# Mutating a minibinder against a DUF1330 protein

The target is a DUF1330 domain-containing protein from Pseudomonadota.

Target sequence: MKTKYTLGLSLLAGIAIGGAAIQTLHAQAKPPVYMIAINEVSNEEGYTKEYLPAAQKAINDHGGVYVAAGPGTQVAGSLPNGRVVILRWETMEALQGWRNSPEYQAALKVGEKYAKYNIIAVNGVKQ

Starting binder: GLRELATRFWTAFKYFFDSVYKLNISPERQRLIMEQSIPIQEAMNGIKKLEASPDGDPEEIERRLAALKAAIEAYERRVDAIVSAAAAQ

Backbone model:
């Protein structure tokens, strides 16, 4: 019985080792999916008090990770003013599972009274 | 448990970014808070996966919950310090 590689993978992941063995074990890693939202908020109080807590809980419950959030800084072009959010998802299926969930859809129905949602998703690149 | 700790974290996360919109907190301070938040979010996701696993080790879960609690407390202190300094300007 040769289960040492499975146990070694768990130990290495738990120790956060940066050796060549980790590089070999990471060969199966898939790039994440990034969701970029620019939400044009027309009612900051309603958005903040009624939408955000429910949305954040739904994101957390479905495995999403906030990697950027805040006001956007215009660098070039003409983009909507709004709250910018970038989420990282392990897969497109996870993103869609969250977005289509009854939990998030209830939050979104509330939030649509307070904001216009502009959202795209893009595959990450292998790092 | 994880639910209570997650509620603490998201309360502080929301408080910080609502304060950004009210107090003109600098992009550098926003970046610092975001960077600190990522390992916390990953730790919460990792604990959730262990709790759902039939092979999840209860001692490992408790150790990770203790580490998560400490990380959230440090995060809360950083948020409070930045928001308080901005509000005093």
């Amino acid at each position: 019985m040769k289960t040492k590689y499975t146990l070694g993978l768990s130990l290495l992941a738990g120790i956060a080792i940066g050796g060549a063995a980790i590089q070999t074990l990471h060969a199966q890693a898939k790039p994440p999916v990034y969701m970029i939202a620019i939400n044009e908020v027309s009612n900051e109080e309603g958005y903040t008090k009624e939408y955000l807590p429910a949305a954040q809980k739904a994101i957390n419950d479905h495995g999403g990770v906030y990697v950027a959030a805040g006001p956007g800084t215009q660098v070039a072009g003409s983009l909507p003013n709004g709250r910018v959010v970038i989420l990282r998802w392990e897969t497109m299926e996870a993103l869609q599972g969250w977005r289509n969930s009854p939990e998030y859809q209830a939050a979104l129905k509330v939030g649509e009274k307070y904001a216009k949602y502009n959202i795209i998703a893009v595959n990450g690149v292998k790092q | 448990g994880l639910r209570e700790l997650a509620t603490r974290f998201w309360t502080a996360f929301k408080y910080f970014f609502d304060s950004v919109y009210k107090l003109n907190i600098s992009p550098e301070r926003q970046r610092l808070i975001m960077e600190q938040s990522i390992p916390i979010q990953e730790a919460m996701n990792g604990i959730k996966k262990l709790e759902a696993s039939p092979d999840g080790d209860p001692e490992e879960i408790e150790r990770r919950l203790a580490a998560l609690k400490a990380a959230i407390e440090a995060y809360e202190r950083r948020v409070d310090a930045i928001v308080s300094a901005a509000a005093a300007q």

All structures and binding effects here are predicted by computation, not measured in a laboratory.

## 1. R29D

Binder R29, on helix 2, makes no lasting contact with the target. Would dropping R29D from the panel mean missing a better binder?

Result: No, predicted binding is about the same, and the starting design remains the running best. D29 also lacks a steady partner, probably why reversing the charge matters little.

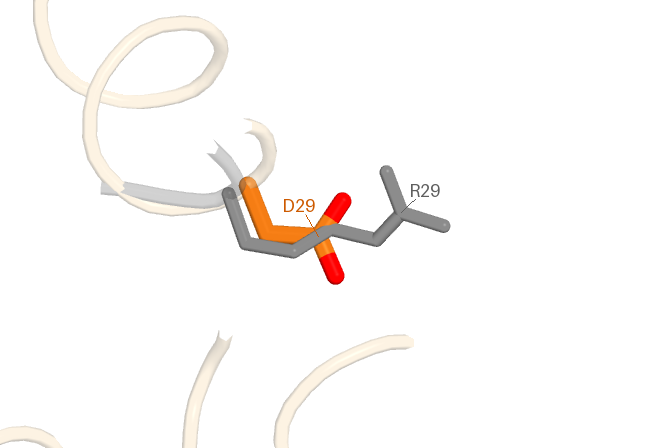
R29D, with the old side chain (gray) overlaid on the new (orange) and no target residue (otherwise blue) near enough to draw. Each close-up shows one of several predicted models, with close polar atoms joined by dashes; the discussion ignores those that don't recur across predictions.

## 2. Y21K

Binder Y21, on helix 1, rests against target G70, P71 and R83 and hydrogen-bonds to G70's backbone. How does Y21K alter the interaction?

Result: The predicted interaction is greatly diminished. No reliable binding pose emerges. Flexible lysine probably cannot replace the tyrosine's flat ring and precisely placed hydroxyl.

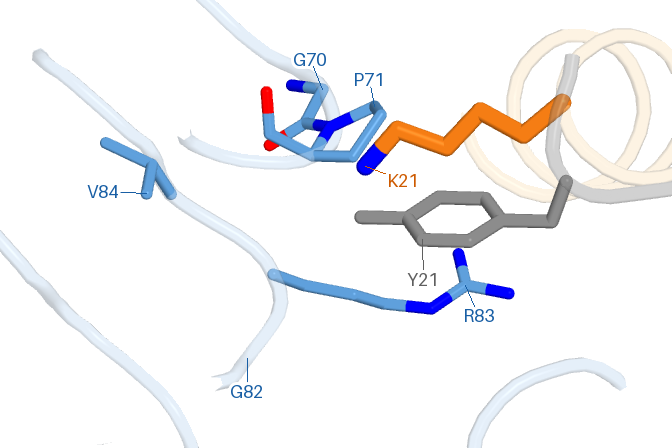
Y21K laid onto the earlier pose, with target G70, P71 and R83.

## 3. V20W

Binder V20, on helix 1, touches P71 in a target loop. What does V20W do to binding?

Result: It impairs predicted binding. W20 contacts target G70 and P71, and binder Q30 gains a hydrogen bond to target A69's backbone. However, binder D18 loses its salt bridge to target R83, and Y21 its bond to G70. The bulky ring seems to unsettle its neighbors.

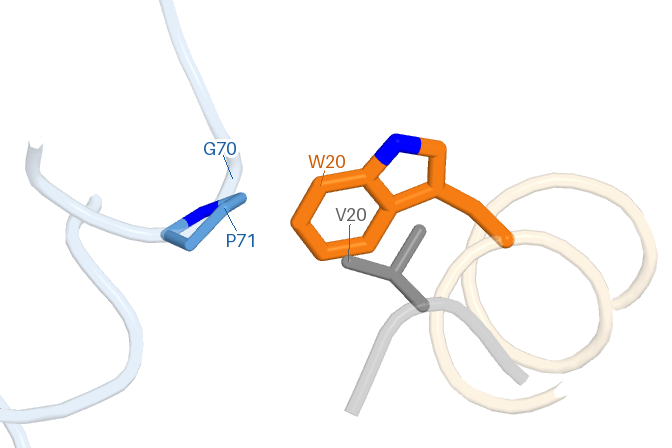
V20W with target G70 and P71.

## 4. Y21R

Return to binder Y21, lying against target G70, P71 and R83. Does Y21R give the target a stronger partner than the running best?

Result: No, a far weaker one is predicted. The variant cannot be placed with confidence. Arginine may miss tyrosine's fit while bringing positive charge near target R83.

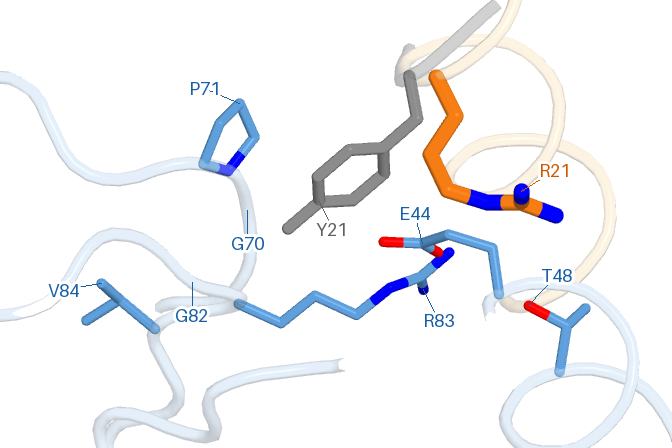
Y21R laid onto the earlier pose, with target E44, G70, P71 and R83.

## 5. K49Y

Binder K49, on helix 2, forms a salt bridge with target E90. Would leaving out K49Y cost us a better binder?

Result: No, leave it out; predicted binding declines. Y49 finds no stable contact, and the lost charge pair is the likely reason.

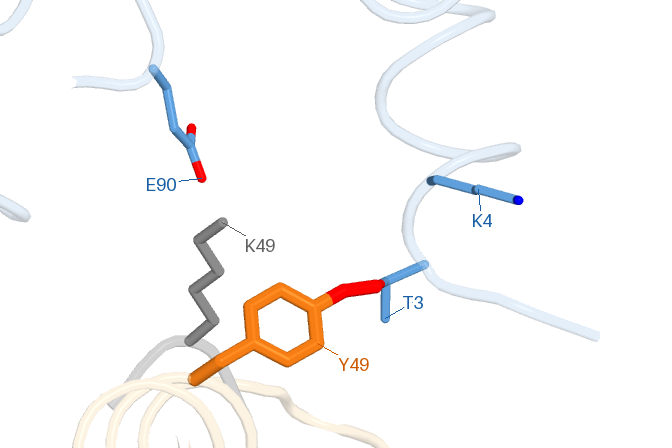
K49Y with target T3, K4 and E90.

## 6. Y21Q

Binder Y21 bonds to target G70 and touches P71 and R83. How does Y21Q, with its neutral amide, change the interaction?

Result: The modelled interaction is diminished. Q21 keeps only the contact with R83, and the pose shifts. Glutamine apparently cannot hold G70 and P71 as the ring does.

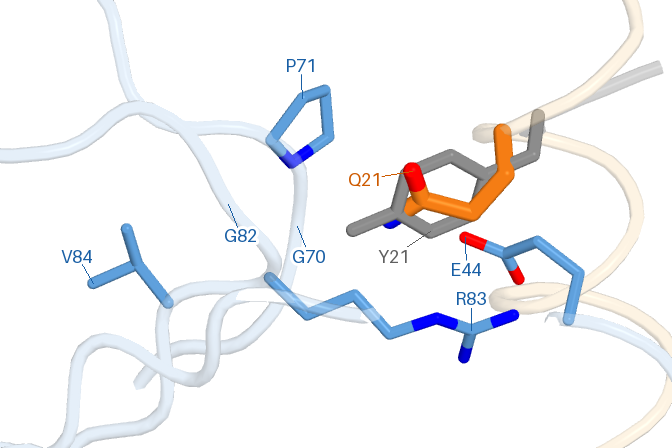
Y21Q with target G70, P71 and R83.

## 7. Q30W

Binder Q30, on helix 2, just grazes target G70 and P71. What effect does Q30W have on binding?

Result: It impairs computed binding. W30 only brushes target A69, so the larger side chain adds little packing. Such faint contacts do not explain the decline.

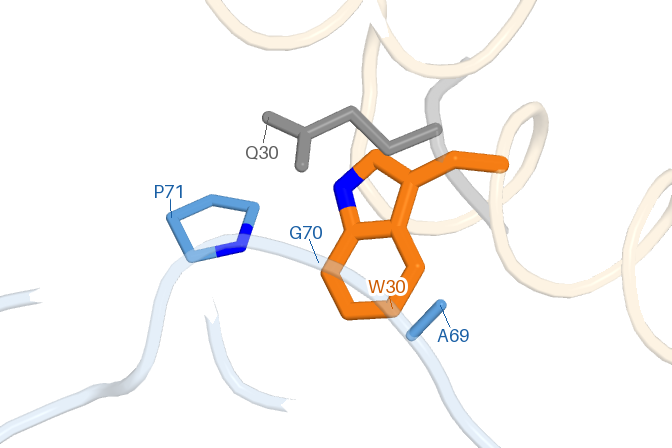
Q30W with target A69, G70 and P71.

## 8. S37R

Binder S37, on helix 2, lightly touches Y66 in a target strand. Does S37R make a stronger partner?

Result: No, a much weaker one is expected. No convincing complex forms. A plausible reading is that serine fits a tight space with no room for a long, charged arginine.

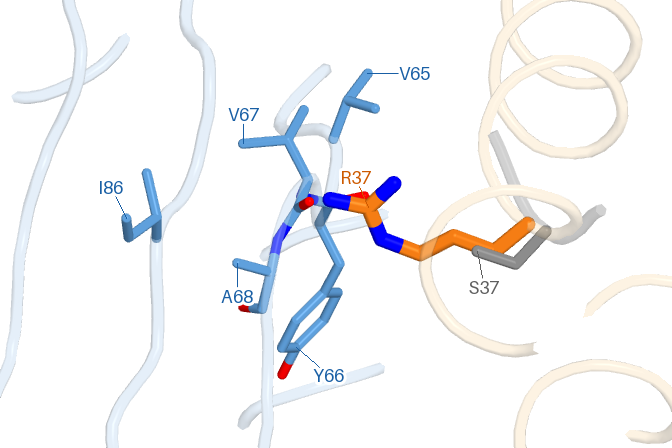
S37R laid onto the earlier pose, with target V65, Y66, V67 and A68.

## 9. D18S and K48E

Binder D18, on helix 1, touches and hydrogen-bonds to target T48 and pairs with R83. Binder K48, on helix 2, hydrogen-bonds to target N60's backbone. Would skipping D18S with K48E mean overlooking a better binder?

Result: No, skip it; predicted binding falls sharply. The pose becomes uncertain. Serine gives up a salt bridge, and glutamate may repel target D61, but this variant cannot separate the two effects.

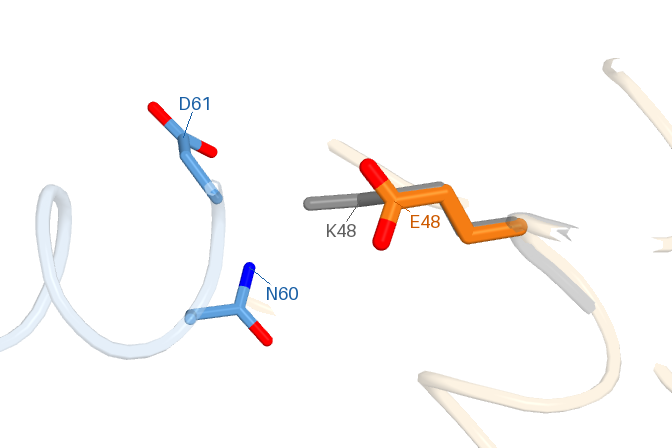
K48E laid onto the earlier pose, with target N60 and D61.

## 10. M34G

Binder M34, on helix 2, lies across target Y66, V67, A68 and A69. How does M34G affect the interaction?

Result: The predicted interaction is diminished. G34 has no steady hold on the target. The cost probably comes from lost hydrophobic packing, and glycine may also loosen the helix.

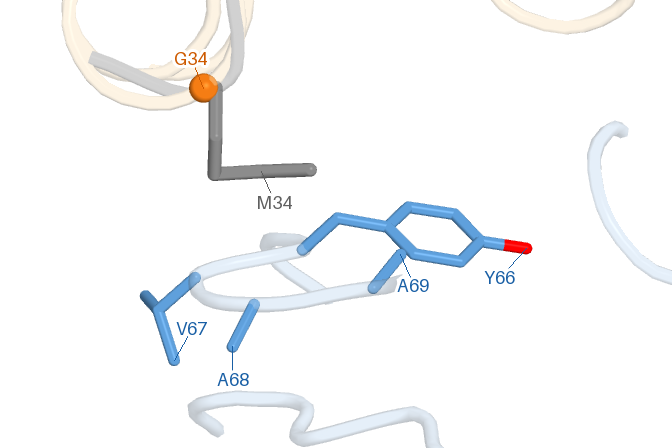
M34G with target Y66, V67, A68 and A69.

## 11. Y21H

Binder Y21 sets its ring against target G70, P71 and R83. What does another aromatic ring, introduced by Y21H, do to binding?

Result: It severely impairs predicted binding. There is no dependable pose to read contacts from. Histidine is shorter and more polar, suggesting that tyrosine's size and hydroxyl matter beyond aromaticity alone.

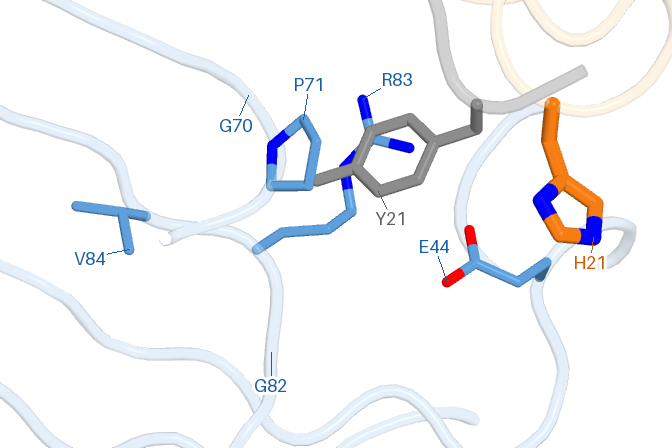
Y21H with target G70, P71 and R83.

## 12. K14N and A71G

Binder K14, on helix 1, leans on target T48, L52 and P53; binder A71, on helix 3, has no steady target contact. Do K14N and A71G give the target a stronger partner?

Result: Yes, a stronger partner is predicted, and it becomes the running best. N14 touches L52 and hydrogen-bonds to target Q56, while binder G71 stays unengaged. Binder N45 gains a bond to target G64's backbone, though binder W10 and D18 lose packing against target N60 and T48, respectively. The new hydrogen bonds may explain the gain, but neither mutation is tested alone.

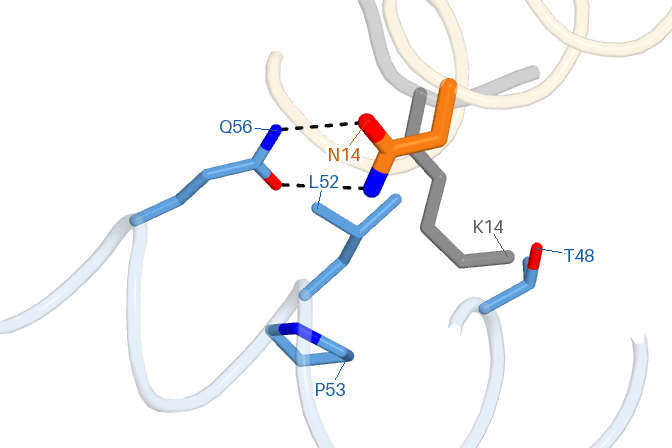
K14N with target T48, L52, P53 and Q56.

## 13. N45Q

Binder N45, on helix 2, touches target G63 and hydrogen-bonds to N60 and G64's backbone. Would dropping N45Q mean missing a better binder?

Result: Yes, keep it; predicted binding improves, and N45Q joins the running best. Q45 retains the G63 and G64 contacts and now rests against N60 instead of bonding to it, while binder Q41 gains a backbone hydrogen bond with N60. The extra methylene may let the amide sit more comfortably along this loop.

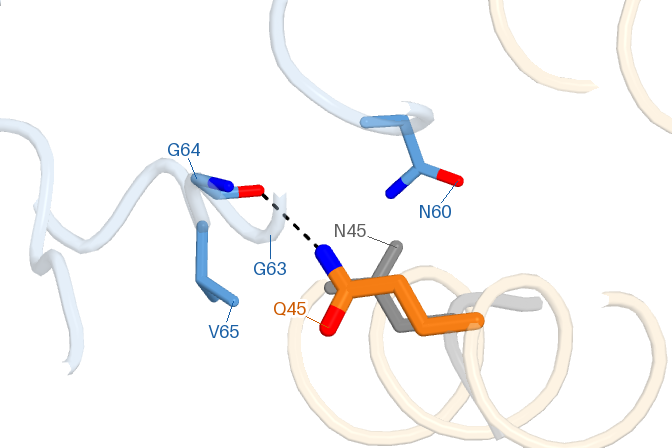
N45Q with target N60, G63, G64 and V65.

## 14. Q41V and E42S

On helix 2, binder Q41 contacts target V65 and Y66 and makes backbone hydrogen bonds with N60 and Y66. Binder E42 forms a salt bridge with target R88. How do Q41V and E42S alter the interaction?

Result: The computed interaction is greatly diminished. The binder has no well-defined placement. Valine's side chain cannot hydrogen-bond and serine carries no charge, so either loss, or both, could be responsible.

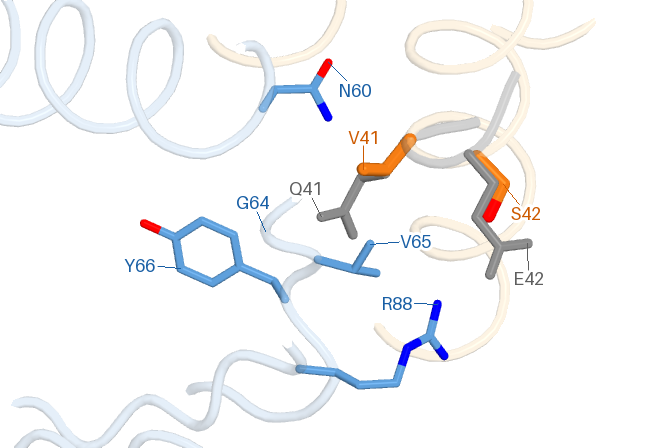
Q41V and E42S laid onto the earlier pose, with target N60, V65, Y66 and R88.

## 15. D18S

Binder D18 still hydrogen-bonds to target T48 and pairs with R83. What does D18S alone do to binding?

Result: It leaves predicted binding essentially unchanged and is not carried forward. S18 hydrogen-bonds to R83, perhaps offsetting the lost salt bridge, while binder V20 loses contact with target P71. This casts suspicion on K48E in variant 9, although the background there differs.

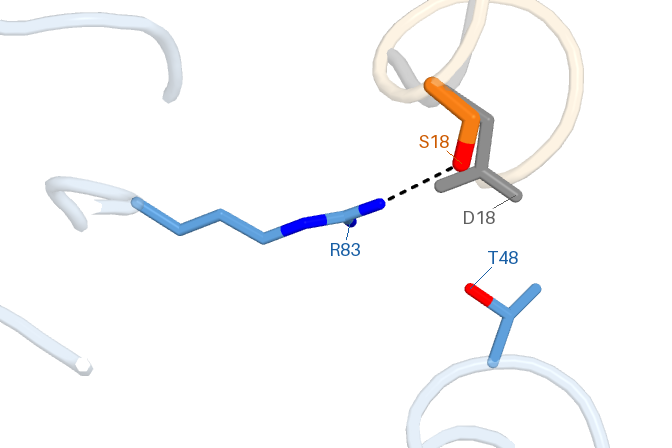
D18S with target T48 and R83.

## 16. N14L and D18I

Binder N14 hydrogen-bonds to target Q56, and binder D18 engages target T48 and R83. Do N14L and D18I make a stronger partner than the running best?

Result: No, a far weaker one is predicted. L14 lies against target L52 and P53, and I18 against T48. Binder Q41 loses its bond with target N60, and binder K48 its packing against target D61. Hydrophobic contact apparently cannot replace the polar bonds, though each mutation's share is unknown.

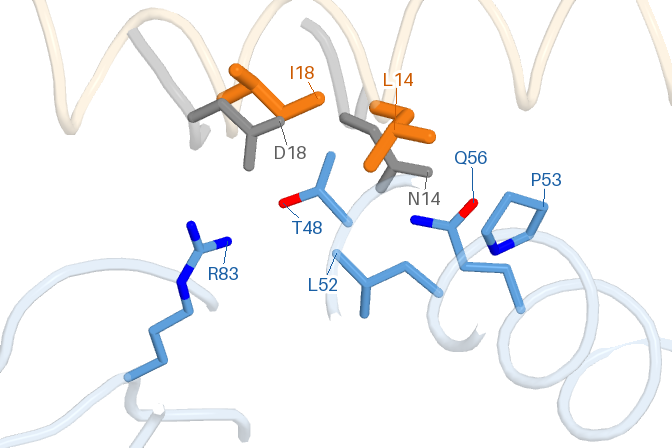
N14L and D18I with target T48, L52, P53, Q56 and R83.

## 17. R29D

In the running best, binder R29 still has no steady target partner. Would setting R29D aside now cost us a better binder?

Result: No, predicted binding is about the same, so R29 stays. D29 is equally unengaged, suggesting that charge matters little here.

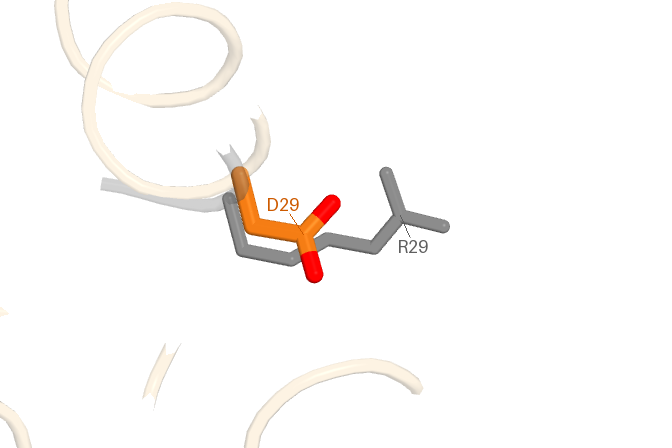
R29D, with no target residue near enough to draw.

## What the predictions favor

The overall best carries K14N, N45Q and A71G and is predicted to bind far better than the starting design.

Final binder: GLRELATRFWTAFNYFFDSVYKLNISPERQRLIMEQSIPIQEAMQGIKKLEASPDGDPEEIERRLAALKAGIEAYERRVDAIVSAAAAQ

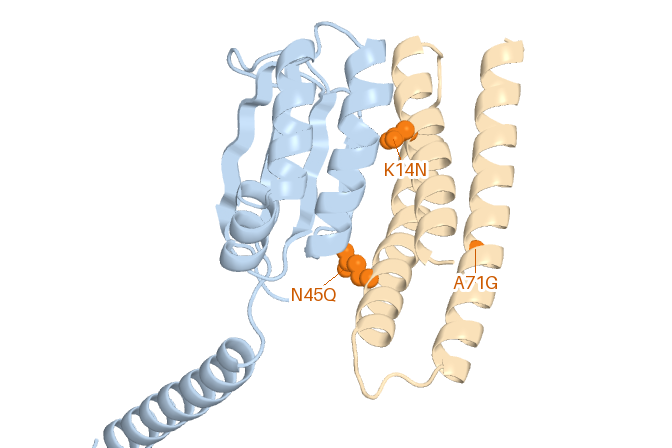
The final complex, with the target pale blue, the binder pale orange and the side chains that differ from the start as orange spheres.

The predictions favor a hydrophobic center covering target V65 to A69, supplied by binder W10, F13, F17, M34 and I38. Beside it, tyrosine at binder position 21 outperforms lysine, arginine, glutamine and histidine, and compact valine beats tryptophan at 20.

Around that center, they favor amides on the binder: N14 for target Q56, and Q41 and Q45 for the backbones of target Y66 and G64. Binder E42 and K48 complement the charges of target R88 and D61, while position 18 accepts aspartate or serine opposite target R83.

On the binder, the predictions argue against tryptophan at 30, glycine at 34, arginine at 37 and tyrosine at 49. They also disfavor making 14 and 18 both hydrophobic, removing the amide at 41 together with the charge at 42, and probably placing a negative charge at 48.